Target: 2-amino-4-hydroxy-6-hydroxymethyldihydropteridine pyrophosphokinase.

Target sequence: MKTVYLGLGSNIGERIAYIEEAVKCIKEIRNTEFETASRLYETEPWGVTSENNYLNCVVKIRTSLKAEELMTEVKQLEKKLGRTENIRWSDREIDIDILFYGDEIVRNETVIIPHSFIEKRKFVLVPLSEIAGDFIHPELNKSIRDLLNETDDKLKVEPYKTVKI

Starting minibinder: SREKRIFEELLRIYREFKENGGDLKDLAEKFLRALGDDISPEELKKIVKKYGGEDFEEAFEVFVEADWFASRYGREIRRRR

In silico complex, binder last:
């Protein structure tokens, strides 16, 4: 089985509820075991104030699905959970991204893994460092903790309430 | 065609960013400006598949980044226009 980190985010509607339902559905993915999730974090948008900030977390799972199969499951969950009409292609009730799939580097028509620019994104690095600080990025050969300490990203990322997932 | 010009512009922006580095916010703004209001994420995915050719892997990276930017920052950037 492969250790996988998924990034979850929501910036519209009942953000906590969307993330909680996504975690519940992830626990039910075939051939997959849930291990843990980070806390929820709130991130300011780039440049301008938004009415809704993003809520983000990271989920750790183990799976025997191939990377492409897992991507298919994840995209089906996004559609299932985002059944609300989305006229604006920039807004989503829930995003679920594969950040890492073991230490593999995969680039094909279906997946890009590791996810691009993790080292520039505190909204990924902060929750990821909580549960995987010692994990080594397979392309950059640095721990997540080191990437967080070195990042140029100035965006404010703070724990959001004390709600456990 | 218009689709081909959009694809080539996104790929140029992405390659310049990878080569020169810079601020992801600037990359996001350039991507969303190049996409305009007319191209949905689904349409962009089709454009990337159609025009990627031998550069398909890099072209698909462009789609993934544009989709992330659109989903997380598009409302903010478009409001300022």
């Amino acid at each position: 089985m492969k250790t996988v980190y998924l990034g979850l985010g929501s910036n519209i509607g009942e953000r906590i509820a969307y993330i909680e339902e996504a975690v519940k559905c992830i626990k039910e993915i075939r051939n997959t075991e849930f291990e843990t999730a980070s806390r929820l974090y709130e991130t300011e948008p780039w440049g301008v104030t938004s009415e809704n900030n993003y809520l983000n977390c990271v989920v750790k799972i183990r799976t025997s699905l191939k990377a492409e199969e897992l991507m298919t499951e994840v995209k089906q969950l996004e559609k299932k959970l985002g059944r609300t009409e989305n006229i604006r292609w920039s807004d989503r009730e829930i995003d679920i991204d594969i950040l890492f799939y073991g230490d593999e580097i995969v680039r094909n028509e279906t997946v890009i893994i590791p996810h691009s620019f993790i080292e520039k994104r505190k909204f990924v690095l902060v929750p990821l460092s909580e549960i995987a600080g010692d994990f080594i990025h397979p392309e950059l050969n640095k721990s997540i903790r080191d990437l967080l300490n070195e990042t140029d990203d100035k965006l404010k990322v703070e724990p959001y309430k004390t709600v456990k997932i | 065609s218009r689709e081909k010009r959009i694809f080539e512009e996104l790929l140029r922006i992405y390659r310049e960013f990878k080569e020169n580095g810079g601020d992801l916010k600037d990359l996001a703004e350039k991507f969303l400006r190049a996409l305009g209001d007319d191209i949905s994420p689904e349409e962009l995915k089709k454009i990337v598949k159609k025009y990627g050719g031998e550069d398909f892997e890099e072209a698909f990276e462009v789609f993934v980044e544009a989709d992330w930017f659109a989903s997380r920052y598009g409302r903010e950037i478009r409001r300022r226009r």

The structures, and every effect on binding given here, came from a structure prediction model and not from a laboratory test.

### Mutant 1: Glu57→Tyr, Tyr73→Lys

Both substitutions were in the binder's helix 4. The mutant was far inferior by the score to the working design, here still the starting minibinder, which was kept. Glu57 had lain against the target's Arg107, and Tyr73 against its Trp46. The model gave no reliable placement for the mutant, so its new contacts are unknown. A likely reason is that Glu57's negative charge suited Arg107, and neutral tyrosine gave that up.

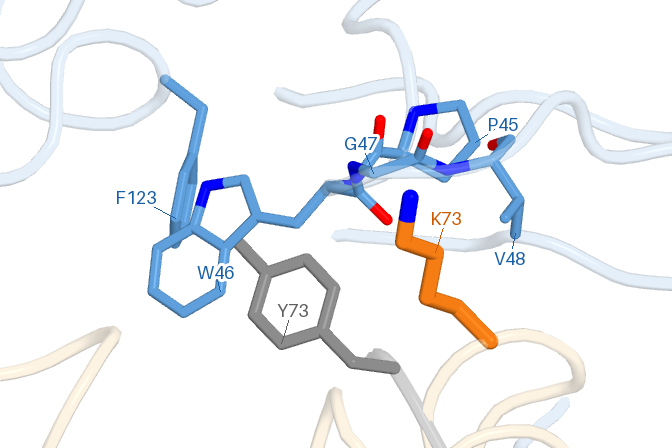
Close-up of Tyr73→Lys laid onto the earlier design's pose, near target residues Pro45, Trp46 and Phe123, with the old side chain gray, the new one orange and the target blue. Here and below, any dashes link polar atoms that lie close in one sampled model; only those that persist from model to model count as bonds in the text.

### Mutant 2: Leu24→Ile, Phe60→Met, Ala66→Lys

Leu24 sat in helix 2, Phe60 and Ala66 in helix 4. This mutant was predicted to bind much more weakly than the working design, which stayed unchanged. Leu24 had touched the target's Phe117, Lys120 and Arg121, while Phe60 had covered its Glu109 to Ile112 stretch. Ala66 had only grazed Trp89. With no dependable pose, the new contacts can't be read. Losing the aromatic ring at position 60 may have contributed, but three substitutions came together.

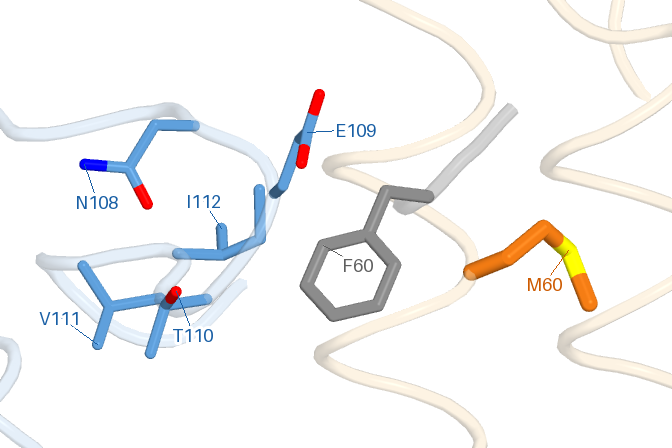
Close-up of Phe60→Met laid onto the earlier design's pose, near target residues Glu109, Thr110, Val111 and Ile112.

### Mutant 3: Gly22→Ala, Leu35→Glu, Ser71→Ala

Gly22 was in a loop, Leu35 in helix 2 and Ser71 in helix 4. By the score the mutant was inferior, and none of it was carried forward. Leu35 had rested on the target's Trp89. Ser71 had touched Arg92 and hydrogen-bonded to Tyr54 through its own backbone, a bond that doesn't depend on the side chain. Gly22 had made only slight contact with Lys120. The pose was again unreliable; the clearest suspect is the charge that Leu35→Glu set against an aromatic surface.

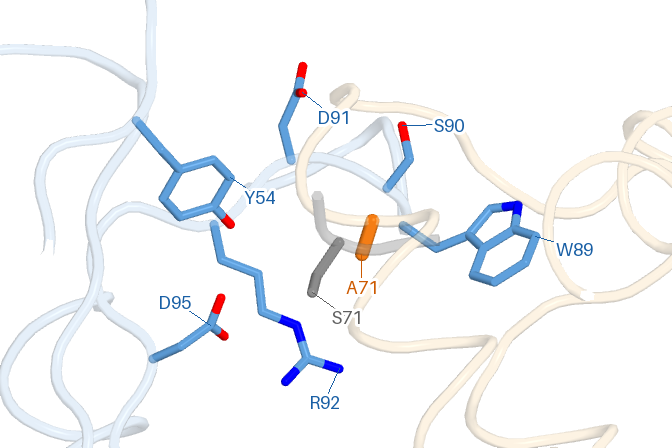
Close-up of Ser71→Ala laid onto the earlier design's pose, near target residues Tyr54, Trp89, Arg92 and Asp95.

### Mutant 4: Phe63→Tyr, Ser71→Arg

Both positions were in helix 4. The mutant was predicted to bind far more tightly, and it became the working design with Tyr63 and Arg71. Position 63 had no lasting target contact before or after. Arg71 formed salt bridges with the target's Asp95 and Asp97, although it also lay near the positive Lys75 and Arg92. Elsewhere, the binder's Arg72 gained hydrogen bonds to Thr43 and Asn56, and its Arg78 gained one to the backbone of Trp89. The new charge pairing probably helped, though the two substitutions were never separated.

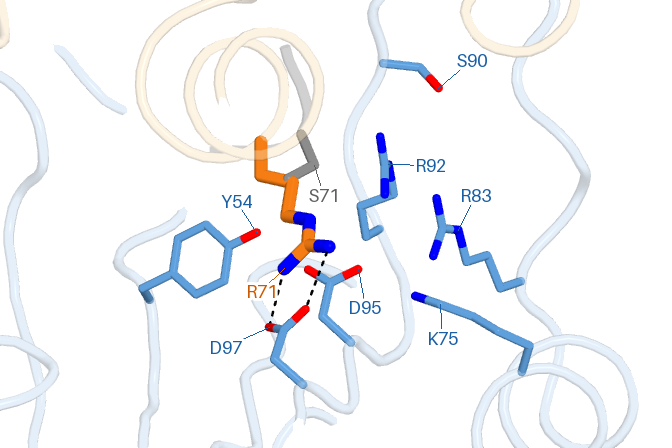
Close-up of Ser71→Arg near target residues Tyr54, Arg92, Asp95 and Asp97.

### Mutant 5: Leu32→His, Asp37→Leu, Phe60→Leu

Leu32 was in helix 2, Asp37 in a loop and Phe60 in helix 4. Much weaker binding was predicted than for the working design, so all three were dropped. Leu32 had no steady target contact to lose. Asp37 had hydrogen-bonded to the target's Arg88 through its backbone, and Phe60 had again covered Glu109 to Ile112. No trustworthy pose emerged. Leucine, like methionine before it, lacks phenylalanine's ring, which may matter here, but the contacts can't settle which substitution did the harm.

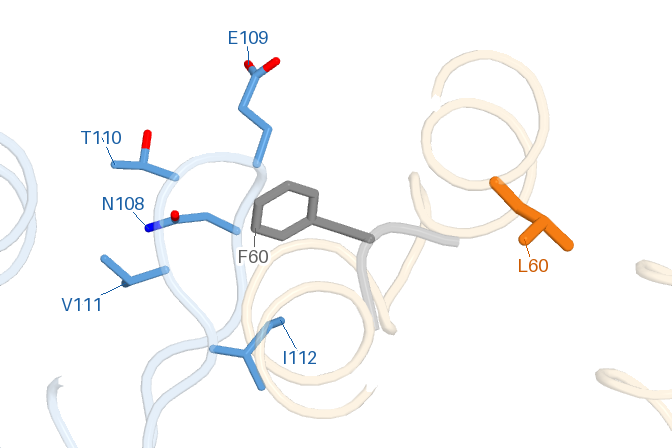
Close-up of Phe60→Leu laid onto the earlier design's pose, near target residues Glu109, Thr110, Val111 and Ile112.

### Mutant 6: Phe56→Gln, Ala70→Trp, Arg72→Leu

All three were in helix 4. The mutant was superior by the score and became the working design, now carrying Gln56, Trp70 and Leu72 as well. Trp70 covered the target's Trp89 and Ser90, where Ala70 had reached only Trp89. Leu72 lay against Thr43 and Phe123, giving up Arg72's hydrogen bonds to Thr43 and Asn56. Gln56 kept only a faint contact with Glu109. Other hydrogen bonds disappeared too: Asp37's to Arg88 and Trp68's to His115. The larger aromatic surface at position 70 may have outweighed these losses, but no single substitution can be credited.

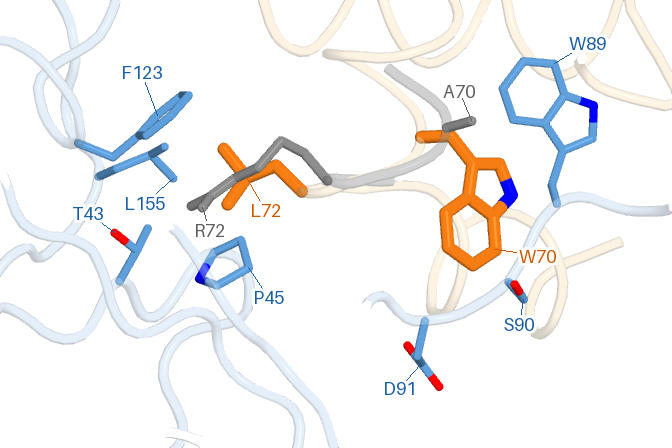
Close-up of Arg72→Leu and Ala70→Trp near target residues Thr43, Trp89, Ser90 and Phe123.

### Mutant 7: Ser40→Thr, Trp70→Leu

Ser40 was in a loop and Trp70 in helix 4. Far inferior by the score, this mutant was set aside. Leu70 still touched the target's Trp89 but lost Ser90. Thr40 made only marginal contact with Asn86, Ile87 and Trp89, where Ser40 had sat firmly against Ile87. The binder's Pro41 also lost Arg88, while Trp68 gained a hydrogen bond to His115. Leucine's smaller, non-aromatic side chain probably covered Trp89 less well.

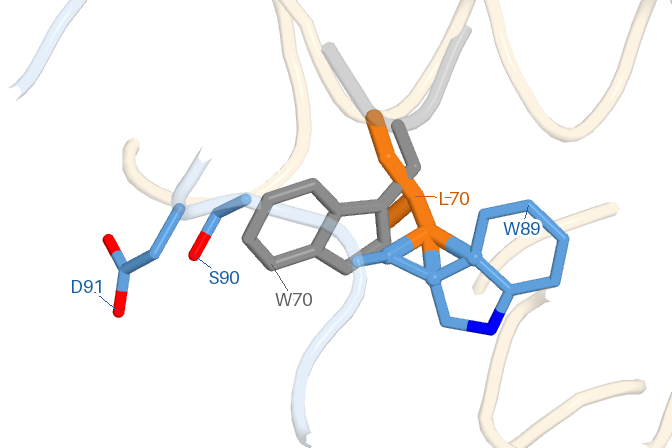
Close-up of Trp70→Leu near target residues Trp89, Ser90 and Asp91.

### Mutant 8: Ser40→Thr, Trp68→Asn, Leu72→Arg

Position 40 was in a loop, 68 and 72 in helix 4. The prediction was for much weaker binding, and the working design stood. Trp68 had spanned the target's Asp97, His115, Arg121, Phe123 and Val124; Asn68 kept only light touches on Asp97 and His115. Arg72 exchanged Thr43 for Tyr54 and kept Phe123. Thr40 had no steady contact. The small, polar asparagine probably could not replace tryptophan's broad surface, though the other changes may have added to the loss.

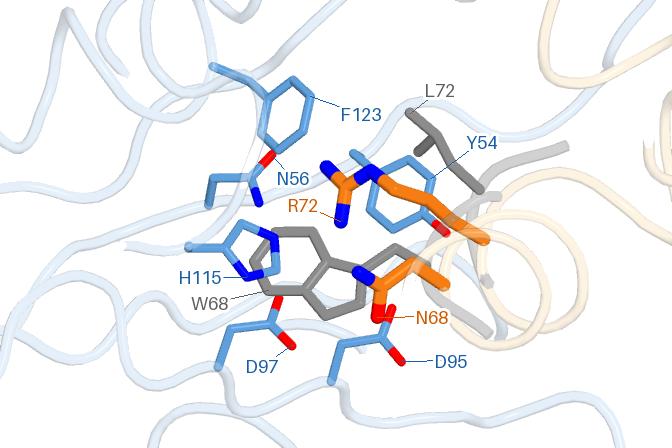
Close-up of Leu72→Arg and Trp68→Asn, with the old binder laid onto the new pose, near target residues Tyr54, Asp97, His115 and Phe123.

### Mutant 9: Asp67→Lys, Leu72→Arg

Both residues were in helix 4. The mutant was predicted to bind more weakly than the working design, which was retained. Asp67 had formed a salt bridge with the target's Arg92; Lys67 lost it and sat near Lys75, another positive charge. Arg72 regained hydrogen bonds to Thr43 and Asn56 and touched Tyr54 and Phe123. Those added bonds did not rescue the mutant, and the charge reversal at position 67 is a plausible cause.

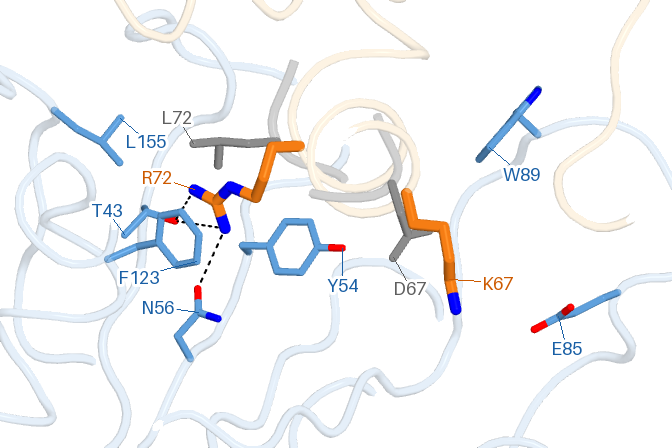
Close-up of Leu72→Arg and Asp67→Lys near target residues Thr43, Tyr54, Asn56 and Phe123.

### Mutant 10: Trp70→Leu, Leu72→Arg

These were two more helix 4 substitutions. By the score the result was far inferior, and neither was kept. Leu70 held the target's Trp89 but not Ser90. Arg72 touched Tyr54 and Phe123, this time without hydrogen bonds to Thr43 or Asn56. The binder's Leu35 also lost Trp89, and its Pro41 lost Arg88. Reduced cover over Trp89 fits the result, but the pair does not show how much each substitution cost.

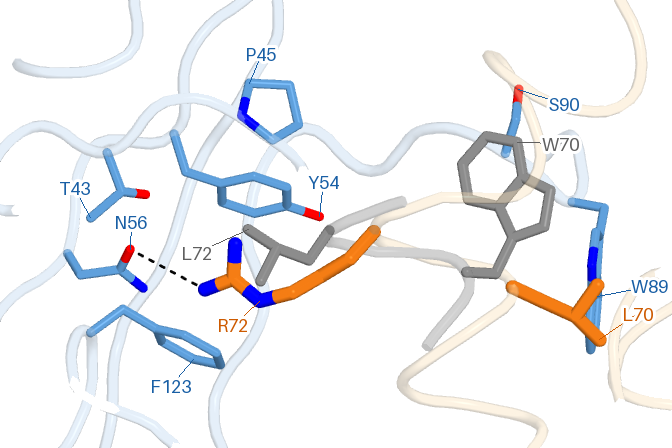
Close-up of Leu72→Arg and Trp70→Leu near target residues Thr43, Tyr54, Trp89 and Phe123.

### Mutant 11: Phe60→Trp, Asp67→Lys, Arg80→Glu

All three positions were in helix 4. Predicted binding was much weaker, and the working design did not change. Trp60 kept the target's Glu109 and Ile112 but lost Thr110 and Val111. Lys67 again gave up the salt bridge with Arg92 and lay near Lys75. Position 80 had no steady contact either way. Tryptophan may simply be too large for the site that phenylalanine filled, with the charge reversal at position 67 a second likely burden.

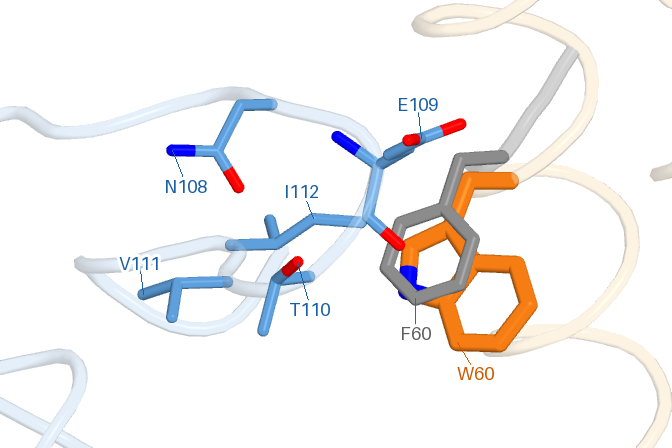
Close-up of Phe60→Trp near target residues Glu109, Thr110, Val111 and Ile112.

### Mutant 12: Glu29→Ile, Trp68→Asn

Glu29 was in helix 2 and Trp68 in helix 4. The mutant was far inferior by the score and was not adopted. Ile29 gained contact with the target's Trp46, where Glu29 had none. Asn68, however, retained only slight contact with His115 and Arg121. The binder's Arg75 gained a hydrogen bond to Asn52, also without rescuing the mutant. As before, losing tryptophan's large aromatic surface is the likeliest explanation.

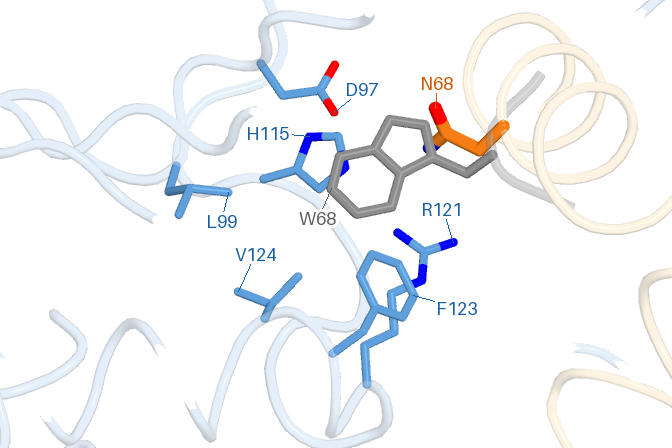
Close-up of Trp68→Asn near target residues Asp97, His115, Arg121 and Phe123.

### Mutant 13: Phe17→Leu, Leu24→Trp

Phe17 was in helix 1 and Leu24 in helix 2. Much weaker binding was predicted, so both original residues stayed. Both had rested on the target's Phe117 and Lys120, with Leu24 also reaching Arg121. Leu17 now only brushed Lys120, and Trp24 touched Lys120 alone, leaving Phe117 without either contact. The altered side-chain sizes probably fitted this patch poorly.

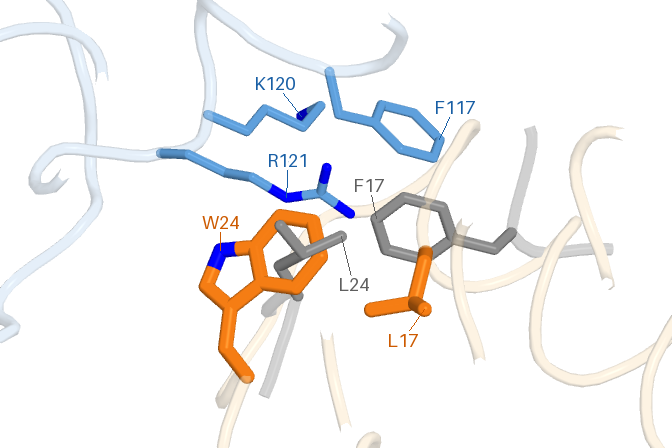
Close-up of Leu24→Trp and Phe17→Leu near target residues Phe117, Lys120 and Arg121.

### Mutant 14: Ser40→Asp, Glu65→Lys, Tyr73→Glu

Ser40 was in a loop, the other two in helix 4. This mutant was far inferior by the score and left the working design as it was. Glu65 had formed a salt bridge with the target's Arg121 and touched Phe117; Tyr73 had lain against Pro45, and Ser40 against Ile87. The new pose was too uncertain to read. Lysine at position 65 would place a positive charge near Arg121, a probable but unisolated cause.

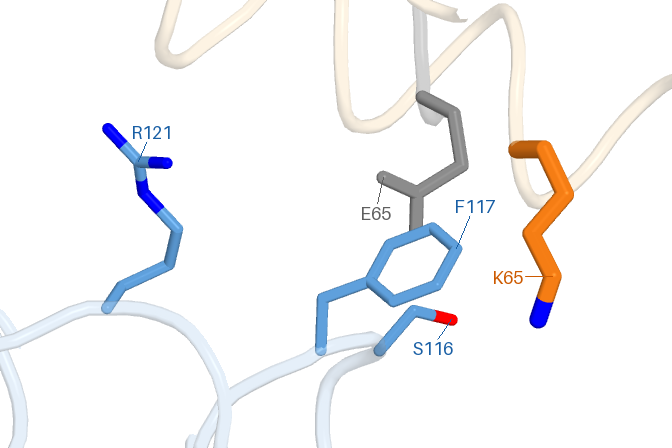
Close-up of Glu65→Lys near target residues Ser116, Phe117 and Arg121.

### Mutant 15: Leu24→Met, Pro41→Lys

Leu24 was in helix 2, and Pro41 in helix 3. Predicted binding was weaker, and the working design was kept. Met24 held the target's Phe117 and Lys120 but lost Arg121. Lys41 kept Trp89, lost Asn86 and Arg88, and came near the positive Arg92. That unfavorable charge may explain part of the drop, despite new contacts from the binder's Trp68 to Leu99 and from Arg71 to Arg92.

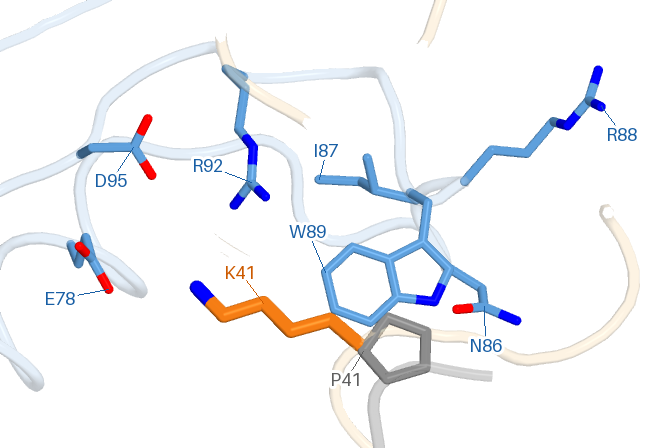
Close-up of Pro41→Lys near target residues Asn86, Arg88, Trp89 and Arg92.

### Mutant 16: Phe17→Ile, Glu76→Asn

Phe17 was in helix 1 and Glu76 in helix 4. The mutant was predicted to bind much more weakly and was rejected. Ile17 still touched the target's Phe117 and Lys120, and Asn76 still touched Trp46, so the direct contacts don't explain so large a drop. Nearby, the binder's Leu24 lost Phe117 and Arg121. Isoleucine's lack of an aromatic ring may have disturbed this patch.

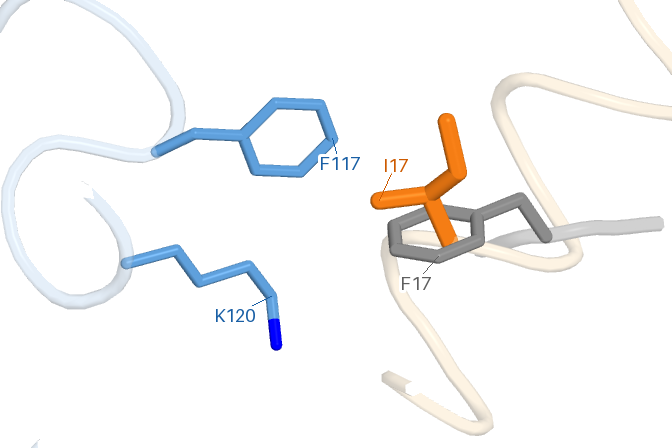
Close-up of Phe17→Ile near target residues Phe117 and Lys120.

### Final design

The best design overall was Mutant 6, carrying Gln56, Tyr63, Trp70, Arg71 and Leu72. It was predicted to bind far more tightly than the starting minibinder.

Final sequence: SREKRIFEELLRIYREFKENGGDLKDLAEKFLRALGDDISPEELKKIVKKYGGEDQEEAFEVYVEADWFWRLYGREIRRRR

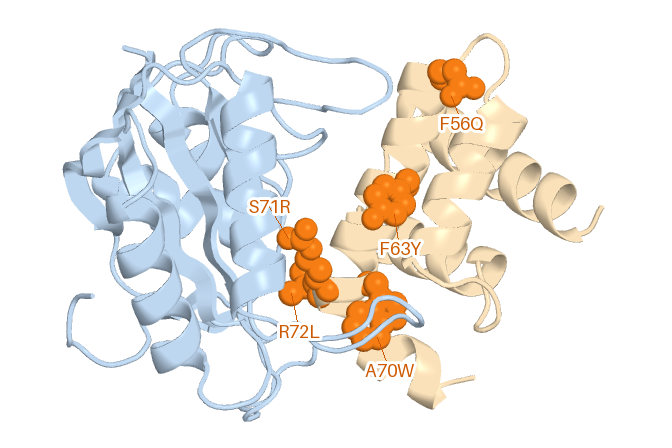
The whole final complex, with the target pale blue, the binder pale orange and the side chains that differ from the start shown as orange spheres.

### What this target wants from a binder

The predictions favor a broad nonpolar and aromatic face framed by matched charges. Trp68 is the central anchor, lying across the target's Asp97, His115, Arg121, Phe123 and Val124; both mutants with asparagine there fell far behind. Trp70 should cover Trp89 and Ser90, as both mutants with leucine there also did much worse. Phenylalanine is favored at position 60, against Glu109 to Ile112, over methionine, leucine or tryptophan. Phe17 and Leu24 suit the Phe117 and Lys120 patch, and every replacement tried at either position came in a losing mutant.

Charge should complement the target. Acidic residues at 65 and 67 pair with Arg121 and Arg92, and lysine is best avoided at both. Arg71 can reach Asp95 and Asp97. At position 72, leucine against Thr43 and Phe123 is favored over arginine, even when arginine adds hydrogen bonds. Near Trp89, the predictions favor keeping Leu35 and Pro41 over glutamate and lysine.

Most substitutions were tested in combination, so these preferences are firmest where a change recurred with different partners, as at positions 68 and 70, and more tentative elsewhere.